# Fitting a helical minibinder to a mixed nonpolar and charged surface

A site that places exposed hydrophobic side chains beside charged ones poses a chemical problem: a binder must displace water from the former without leaving the latter buried and unpaired. The target here, an HTH cro/C1-type domain-containing protein from the Terrabacteria group, presented such a surface to a 72-residue minibinder.

Target sequence: MSAVLPRSATLVSAAALIRDARLRAELTQVQLAVRAGVTQSVISTYENGRREPSLAALQRLLLAAGFTTAIDLQPIEDPPPLRERVASVRQDLTAIVHRYGGRNPRLFGSVARGEDGPSSDVDLMVDLDPGLGIFALMRIQDAAEQLLGVRVDVVDAAGMGIDAVRDAVPL

Starting binder: PSLEDVERILEELIELAAERFGEEGGEIVEDYYLRYRRNAERNQHRLEAMTEEELRAVIAREVAEELERQLS

Here is the predicted structure of the unmutated complex.
């Protein structure tokens, strides 16, 4: 699986920029609209994300709110090794596991062995409370994928062989 | 229940979502199907602990929530 470009985590939201600029300028939507020469409905539609402004329209609105813009193109650099990315969110990942009834999160597979590449998955093993079903594991998987931006496979330790459990590495 | 039961239930829901919400609805449920099947393959012992009625009810609820979240 090839690495993909970052998505929403690195993309600028026009709606968020307009709202942030307007609020920092202490303006109502009507006041910003007057300064920008548009209707309040236009500002509202942009701020709720129902319509995307052109770059020129966005820059005009931000200028009307008192902000200039600078756009600087940066080359995409290689992401840090996956195990470092996992380590940087260890506390949040552990909290996700605990939220859905899991315990003792640990890594296995290529990340645990230090053999991860740019397209590696994260393999996460958990102990799951006896009364919980597979949907708890799926919720952990979905939340972990959202947190890390990569594919995460979550496996119940009870279904793993003894060697795999022994060799897993705590978060 | 087995992986085959999961696949059958989700295939039915893909068709229903496509019928009710169009191609986008079908695609949302198809993506859910792939994520769910992947997890179920790794954790089949947890799947076997459920009745088919329980499985169908939970999958239907989860898919409805996903559709509501993505189509709102």
């Amino acid at each position: 699986m090839s690495a993909v470009l970052p998505r929403s985590a690195t993309l600028v939201s026009a709606a968020a920029l307009i709202r942030d600029a307007r609020l920092r300028a202490e303006l109502t939507q009507v006041q910003l609209a007057v300064r920008a020469g548009v209707t309040q409905s236009v500002i509202s539609t942009y701020e709720n994300g129902r319509r995307e402004p052109s770059l020129a329209a966005l820059q005009r609105l931000l200028l009307a709110a008192g902000f200039t813009t600078a756009i600087d193109l940066q080359p995409i650099e290689d992401p840090p090794p996956l195990r470092e990315r996992v380590a940087s969110v260890r506390q949040d990942l552990t909290a996700i596991v605990h939220r859905y009834g899991g315990r003792n999160p640990r890594l296995f597979g290529s990340v645990a062995r230090g053999e991860d590449g740019p397209s590696s998955d994260v393999d996460l093993m958990v102990d799951l409370d006896p009364g919980l079903g597979i949907f708890a594991l799926m919720r952990i998987q979905d939340a972990a994928e959202q947190l890390l931006g990569v594919r995460v496979d979550v496996v119940d330790a009870a279904g793993m062989g003894i060697d795999a459990v022994r060799d897993a590495v705590p978060l | 229940p087995s992986l085959e039961d999961v696949e059958r239930i989700l295939e039915e829901l893909i068709e229903l979502a496509a019928e009710r919400f169009g191609e986008e609805g079908g695609e949302i449920v198809e993506d859910y199907y792939l994520r769910y099947r992947r997890n179920a393959e790794r954790n089949q012992h947890r799947l076997e602990a459920m009745t088919e009625e329980e499985l169908r009810a939970v999958i239907a609820r989860e898919v409805a929530e996903e559709l509501e979240r993505q189509l709102s």

All structures and binding effects described here were model predictions, and experiments might show something different. Each trial was compared with the working design, the best variant up to that point. Every target residue discussed is numbered above 100; lower numbers belong to the binder.

## Trial 1: p.Tyr36His

The edit p.Tyr36His ranked worse than the start. Tyr36, in binder helix 2, had rested against target Phe135 and Met138. Histidine's smaller, more polar ring may have covered them less well, but the variant could not be placed reliably.

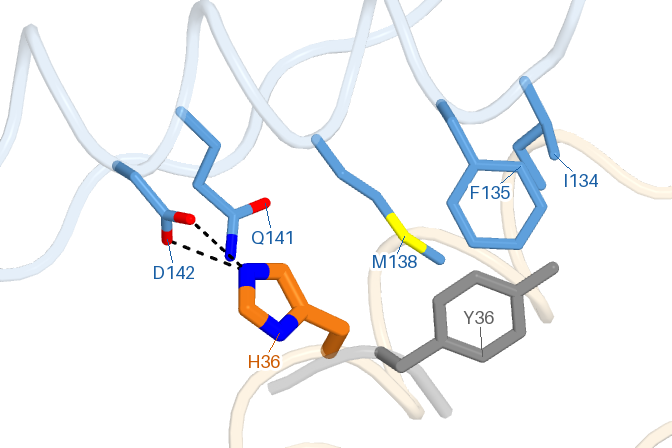
The p.Tyr36His site, with the old side chain gray, the new one orange, and target residues including Phe135 and Met138 blue. Each close-up shows one of several predicted models, with close polar atoms joined by dashes; the discussion ignores those that don't recur across predictions.

## Trial 2: p.Arg42Phe

Computed binding held roughly steady with p.Arg42Phe, which was not kept. Arg42, in helix 2, had formed salt bridges with target Asp123 and Asp153 and touched Val155. Phenylalanine lay against Asp153 and Val155, perhaps offsetting the lost charge pairs through packing.

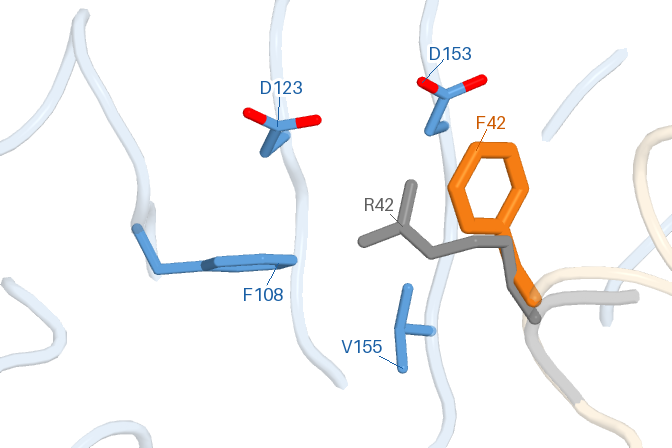
The edit p.Arg42Phe beside target Phe108, Asp123, Asp153 and Val155.

## Trial 3: p.Asn39Phe

With p.Asn39Phe, computed binding went down. Asn39, in helix 2, had contacted target Leu137 and Met138 and hydrogen-bonded to Gln141. No dependable arrangement emerged for phenylalanine, whose ring may have been too bulky for this space.

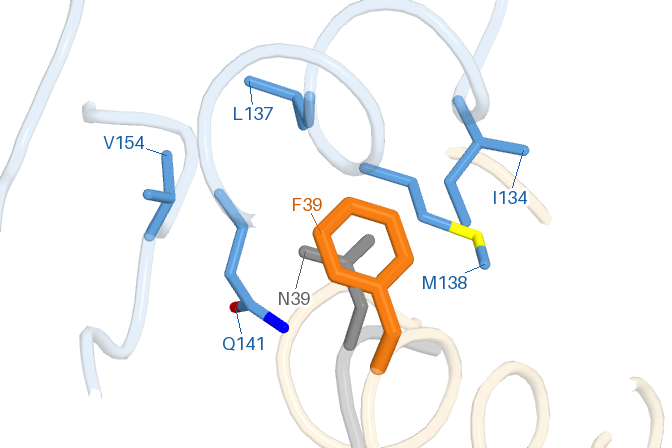
The edit p.Asn39Phe near target Leu137, Met138 and Gln141.

## Trial 4: p.Asn39Asp

At the same position, p.Asn39Asp ranked far worse, and its binding geometry was uncertain. Aspartate is about the size of asparagine, so charge was the likelier difficulty: removing water from a carboxylate beside target Leu137 and Met138 would be costly.

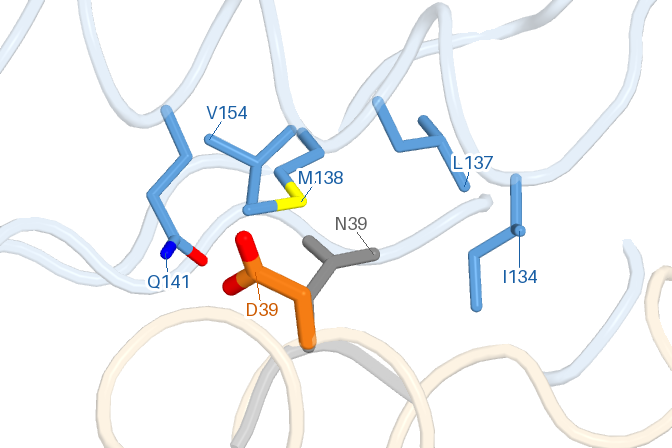
The p.Asn39Asp variant laid onto the earlier pose, near target Leu137, Met138 and Gln141.

## Trial 5: p.Arg35Asn

Computed binding went down sharply with p.Arg35Asn. Arg35, in helix 2, had made a salt bridge with target Asp142, which short, neutral asparagine cannot reproduce. That loss was a plausible cause, although the variant gave no trustworthy complex to inspect.

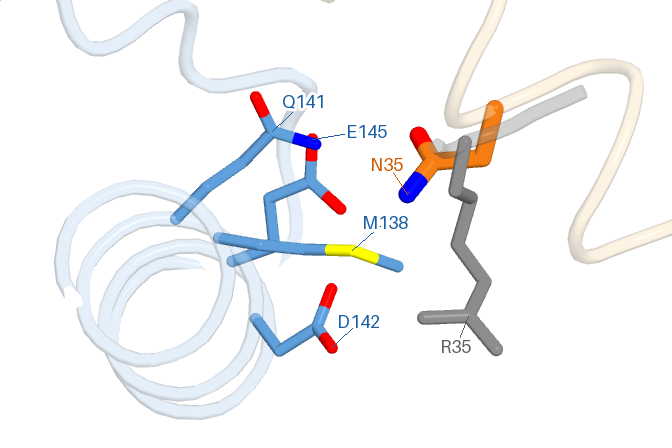
The p.Arg35Asn variant laid onto the earlier pose, near target Met138 and Asp142.

## Trial 6: p.Asn39Val

The p.Asn39Val variant ranked far better and became the working design. Valine gave up the hydrogen bond to target Gln141 but nestled among Ile134, Leu137, Met138 and Gln141. Binder Arg35 gained contact with Met138, while Asn43 lost Ile134, and Met50 and Val58 lost Phe135. Together, the substitutions at position 39 suggested a confined, largely hydrophobic recess, suited to a compact nonpolar group rather than a ring or a charge.

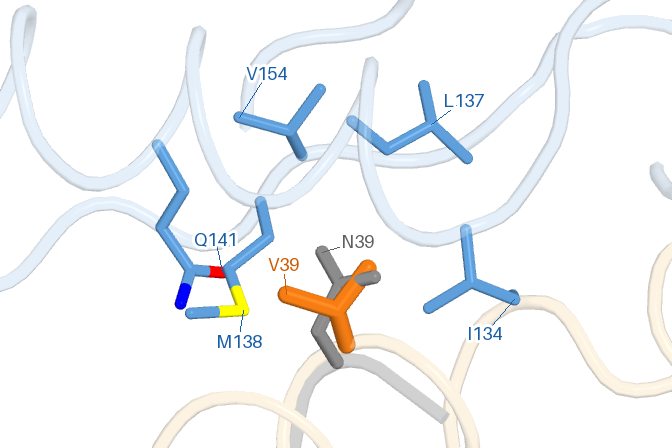
The edit p.Asn39Val among target Ile134, Leu137, Met138 and Gln141.

## Trial 7: p.Leu47Trp

Introducing p.Leu47Trp made the design rank far worse. Leu47, in helix 3, had only grazed target Ile134. Tryptophan made fuller contact, but binder Asn43 lost Val155, and Arg46 lost its packing and backbone hydrogen bond with Leu128. The large indole probably disturbed its neighbors.

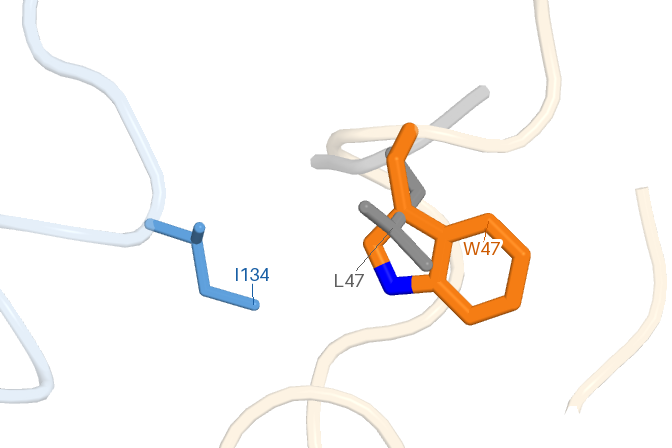
The edit p.Leu47Trp beside target Ile134.

## Trial 8: p.Arg46Leu

Computed binding went up with p.Arg46Leu, which was carried forward alongside Val39. Arg46, in helix 3, had hydrogen-bonded to the target backbone at Leu128, Asp129 and Leu132, paired with Asp156, and touched Leu128 and Ile134. Leucine simply sat against Gly133 and Ile134. Polar contacts must repay the cost of shedding water and immobilizing a flexible side chain, and arginine's may not have done so.

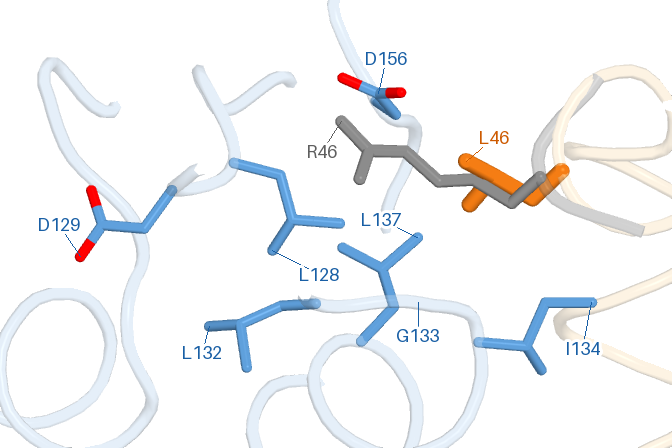
The edit p.Arg46Leu near target Leu128, Gly133, Ile134 and Asp156.

## Trial 9: p.Tyr32Leu

The edit p.Tyr32Leu ranked better and joined the working design. Tyr32, in helix 2, had contacted target Met138, whereas leucine reached Phe135 as well. Binder Tyr36 traded Met138 for Phe135, Ala40 met Ile134, and Val58 regained Phe135. The smaller side chain apparently let the surrounding residues settle around this hydrophobic patch.

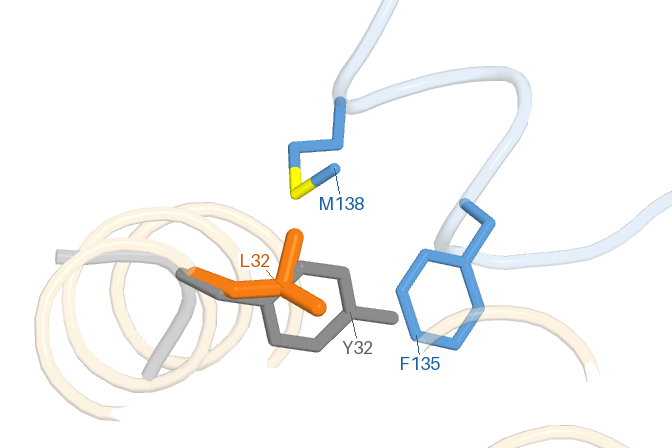
The edit p.Tyr32Leu beside target Phe135 and Met138.

## Trial 10: p.Ala49Lys

The ranking scarcely moved with p.Ala49Lys, so alanine stayed. Neither residue at this helix 3 position made lasting contact with the target. Binder His45 gained a hydrogen bond to the Gly159 backbone without evident benefit.

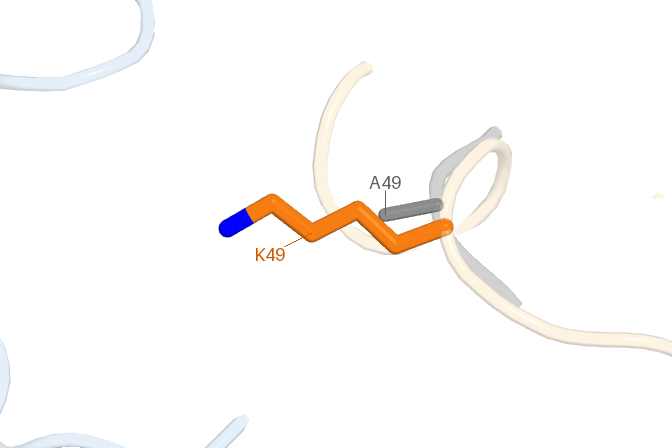
The edit p.Ala49Lys, with no target residue close enough to draw.

## Trial 11: p.Ala40Arg

With p.Ala40Arg, the design ranked far worse. Like alanine, arginine touched target Ile134 from helix 2. Although new contacts appeared elsewhere, binder Leu32 lost Phe135 and Leu47 lost Ile134, suggesting that the long side chain did not fit without disrupting nearby packing.

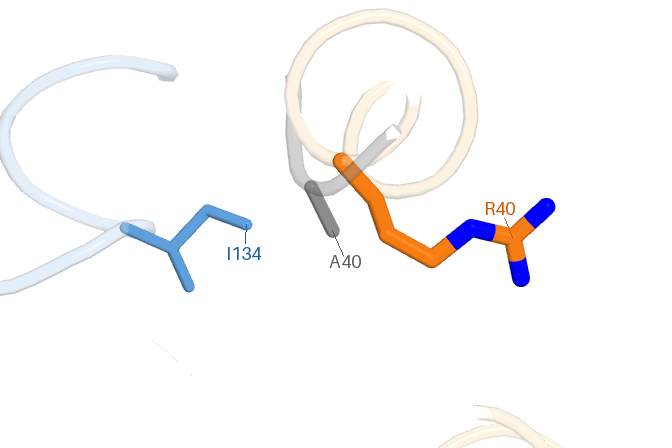
The edit p.Ala40Arg beside target Ile134, with the old binder laid onto the new pose.

## Trial 12: p.Ala40Val

The edit p.Ala40Val also sent computed binding far down. Valine kept contact with target Ile134, but the same Leu32 and Leu47 contacts disappeared. Because a modest, uncharged replacement shared arginine's effect, size seemed the main constraint, though valine's weaker helix preference may have contributed.

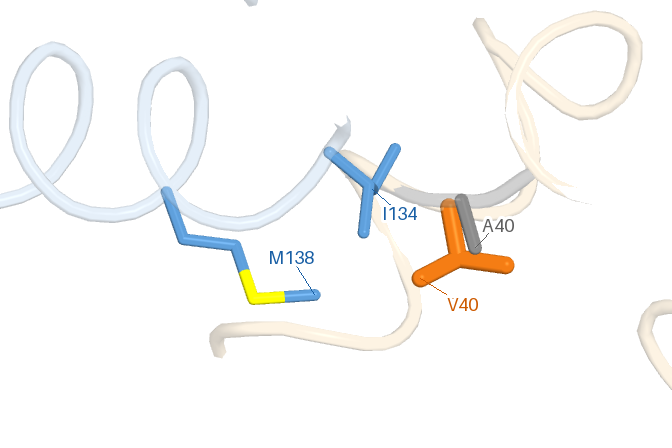
The edit p.Ala40Val beside target Ile134 and Met138.

## Trial 13: p.Arg42Lys

The p.Arg42Lys variant ranked about level and was not adopted. Lysine preserved the salt bridge to target Asp153 but lost Asp123 and Val155. As with phenylalanine earlier, arginine's full set of contacts appeared dispensable.

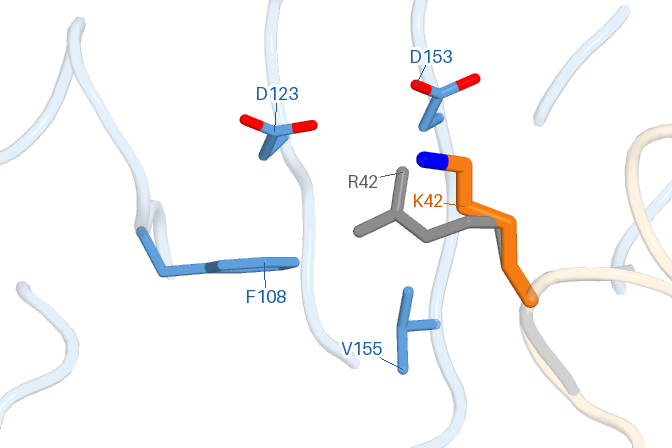
The edit p.Arg42Lys near target Asp123, Asp153 and Val155.

## Trial 14: p.Ile59Asn

Little changed in computed binding with p.Ile59Asn, and isoleucine remained. Both residues touched target Phe135 from helix 4, so this contact apparently did not require a hydrophobic side chain.

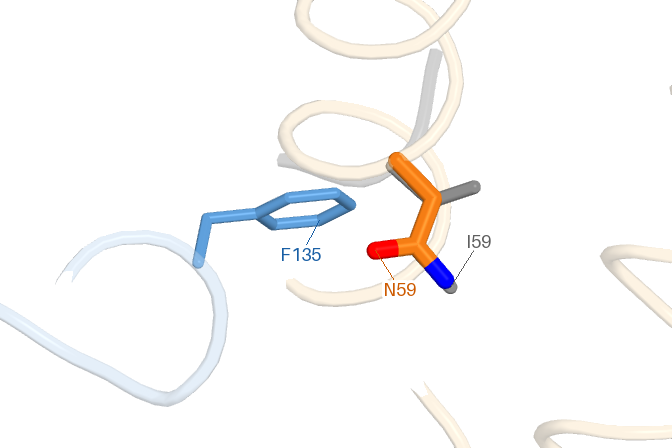
The edit p.Ile59Asn beside target Phe135.

## Trial 15: p.Arg38Trp

A worse ranking followed p.Arg38Trp. Arg38, in helix 2, had formed salt bridges with target Glu145 and Asp153 and a hydrogen bond to the Val152 backbone, despite lying against positively charged Arg151. Tryptophan touched Arg151 and hydrogen-bonded to Asp153, but the binder shifted and Ile59 lost Phe135. Relieving the repulsion probably could not compensate for the missing salt bridges.

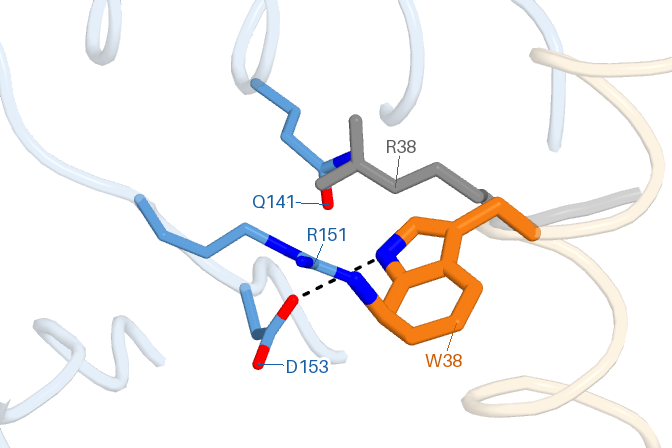
The edit p.Arg38Trp near target Gln141, Arg151 and Asp153, with the old binder laid onto the new pose.

## Trial 16: p.Ala60Val

The edit p.Ala60Val left the ranking essentially unchanged and was set aside. Neither side chain at this helix 4 position consistently reached the target, which probably explained the tolerance.

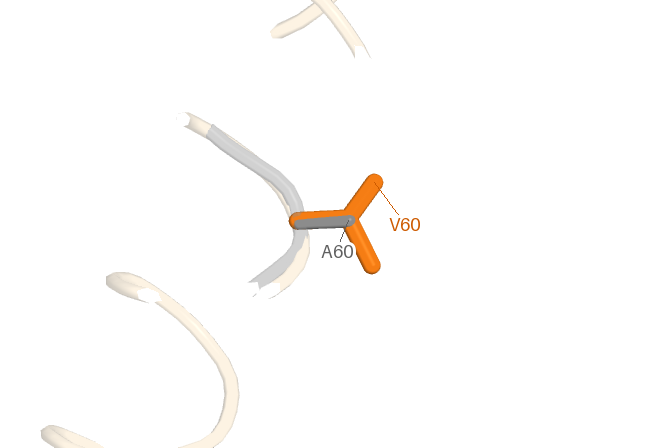
The edit p.Ala60Val, with the old binder laid onto the new pose and no target residue near enough to draw.

## Trial 17: p.Glu62Leu

Computed binding went down steeply with p.Glu62Leu. Glu62, in helix 4, had touched target Phe135 and formed a salt bridge with Arg139. Leucine contacted Phe135 and Met138, and binder Glu65 took over the pairing with Arg139. However, Leu32 and Tyr36 lost Phe135, and Ala40 lost Ile134. The original salt bridge may have kept the nonpolar surfaces aligned.

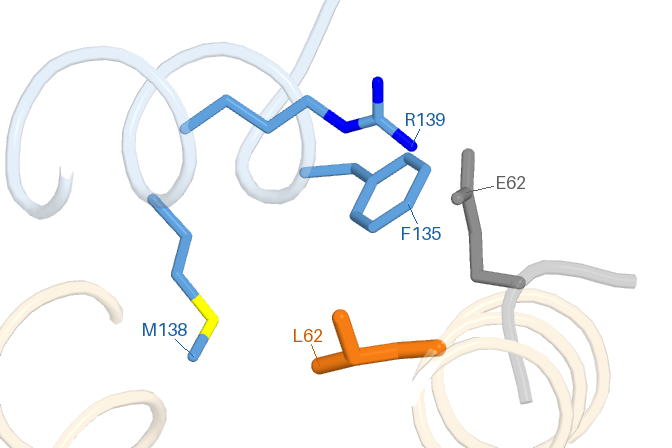
The edit p.Glu62Leu beside target Phe135, Met138 and Arg139.

## Trial 18: p.Leu46His

With p.Leu46His, the design ranked about the same, and leucine was retained. Histidine preserved the contacts with target Gly133 and Ile134 and added a hydrogen bond to Asp156. That bond may have only balanced the cost of partly burying a polar ring.

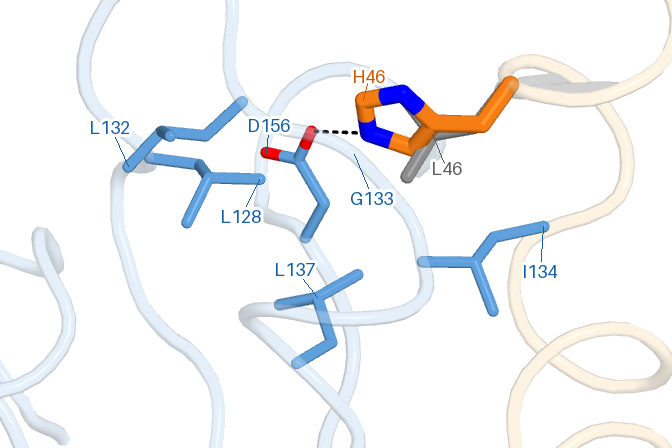
The edit p.Leu46His near target Gly133, Ile134 and Asp156.

## The resulting design

The best design carried p.Tyr32Leu + p.Asn39Val + p.Arg46Leu. It ranked far better than the start, and its interface was predicted with confidence.

Final sequence: PSLEDVERILEELIELAAERFGEEGGEIVEDLYLRYRRVAERNQHLLEAMTEEELRAVIAREVAEELERQLS

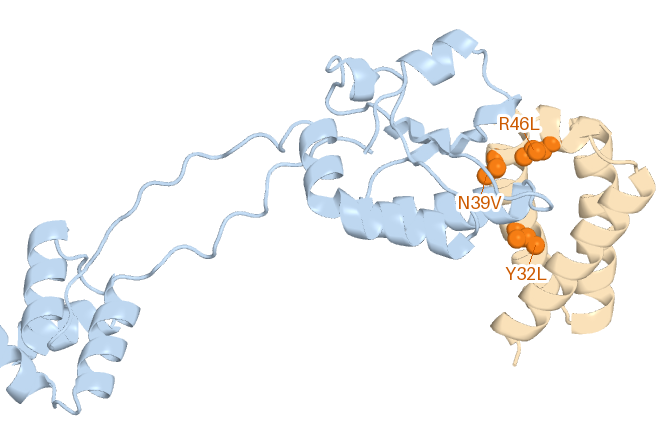
The whole final complex, with the target pale blue, the binder pale orange, and side chains that differ from the start as orange spheres.

## What this target wants from a binder

The predictions favored closely fitted coverage of target Ile134, Phe135, Leu137 and Met138. On the binder, this meant valine at 39, leucine at 32, tyrosine over histidine at 36, and a small alanine at 40. At 46, leucine outranked arginine, and histidine served about as well as leucine.

Around that patch, the predictions favored keeping the charge pairs of binder Arg35 with target Asp142, Arg38 with Glu145 and Asp153, and Glu62 with Arg139. Binder Asn43 and His45 supplied further hydrogen bonds but were never varied, while positions 42, 49, 59 and 60 tolerated the replacements tried.

The changes to avoid, by these predictions, were a large ring or negative charge at 39, added bulk at 40 or 47, and loss of the charge at 35, 38 or 62. An added contact was a poor guide by itself; what seemed to matter was whether a side chain suited its space and let its neighbors stay against the target.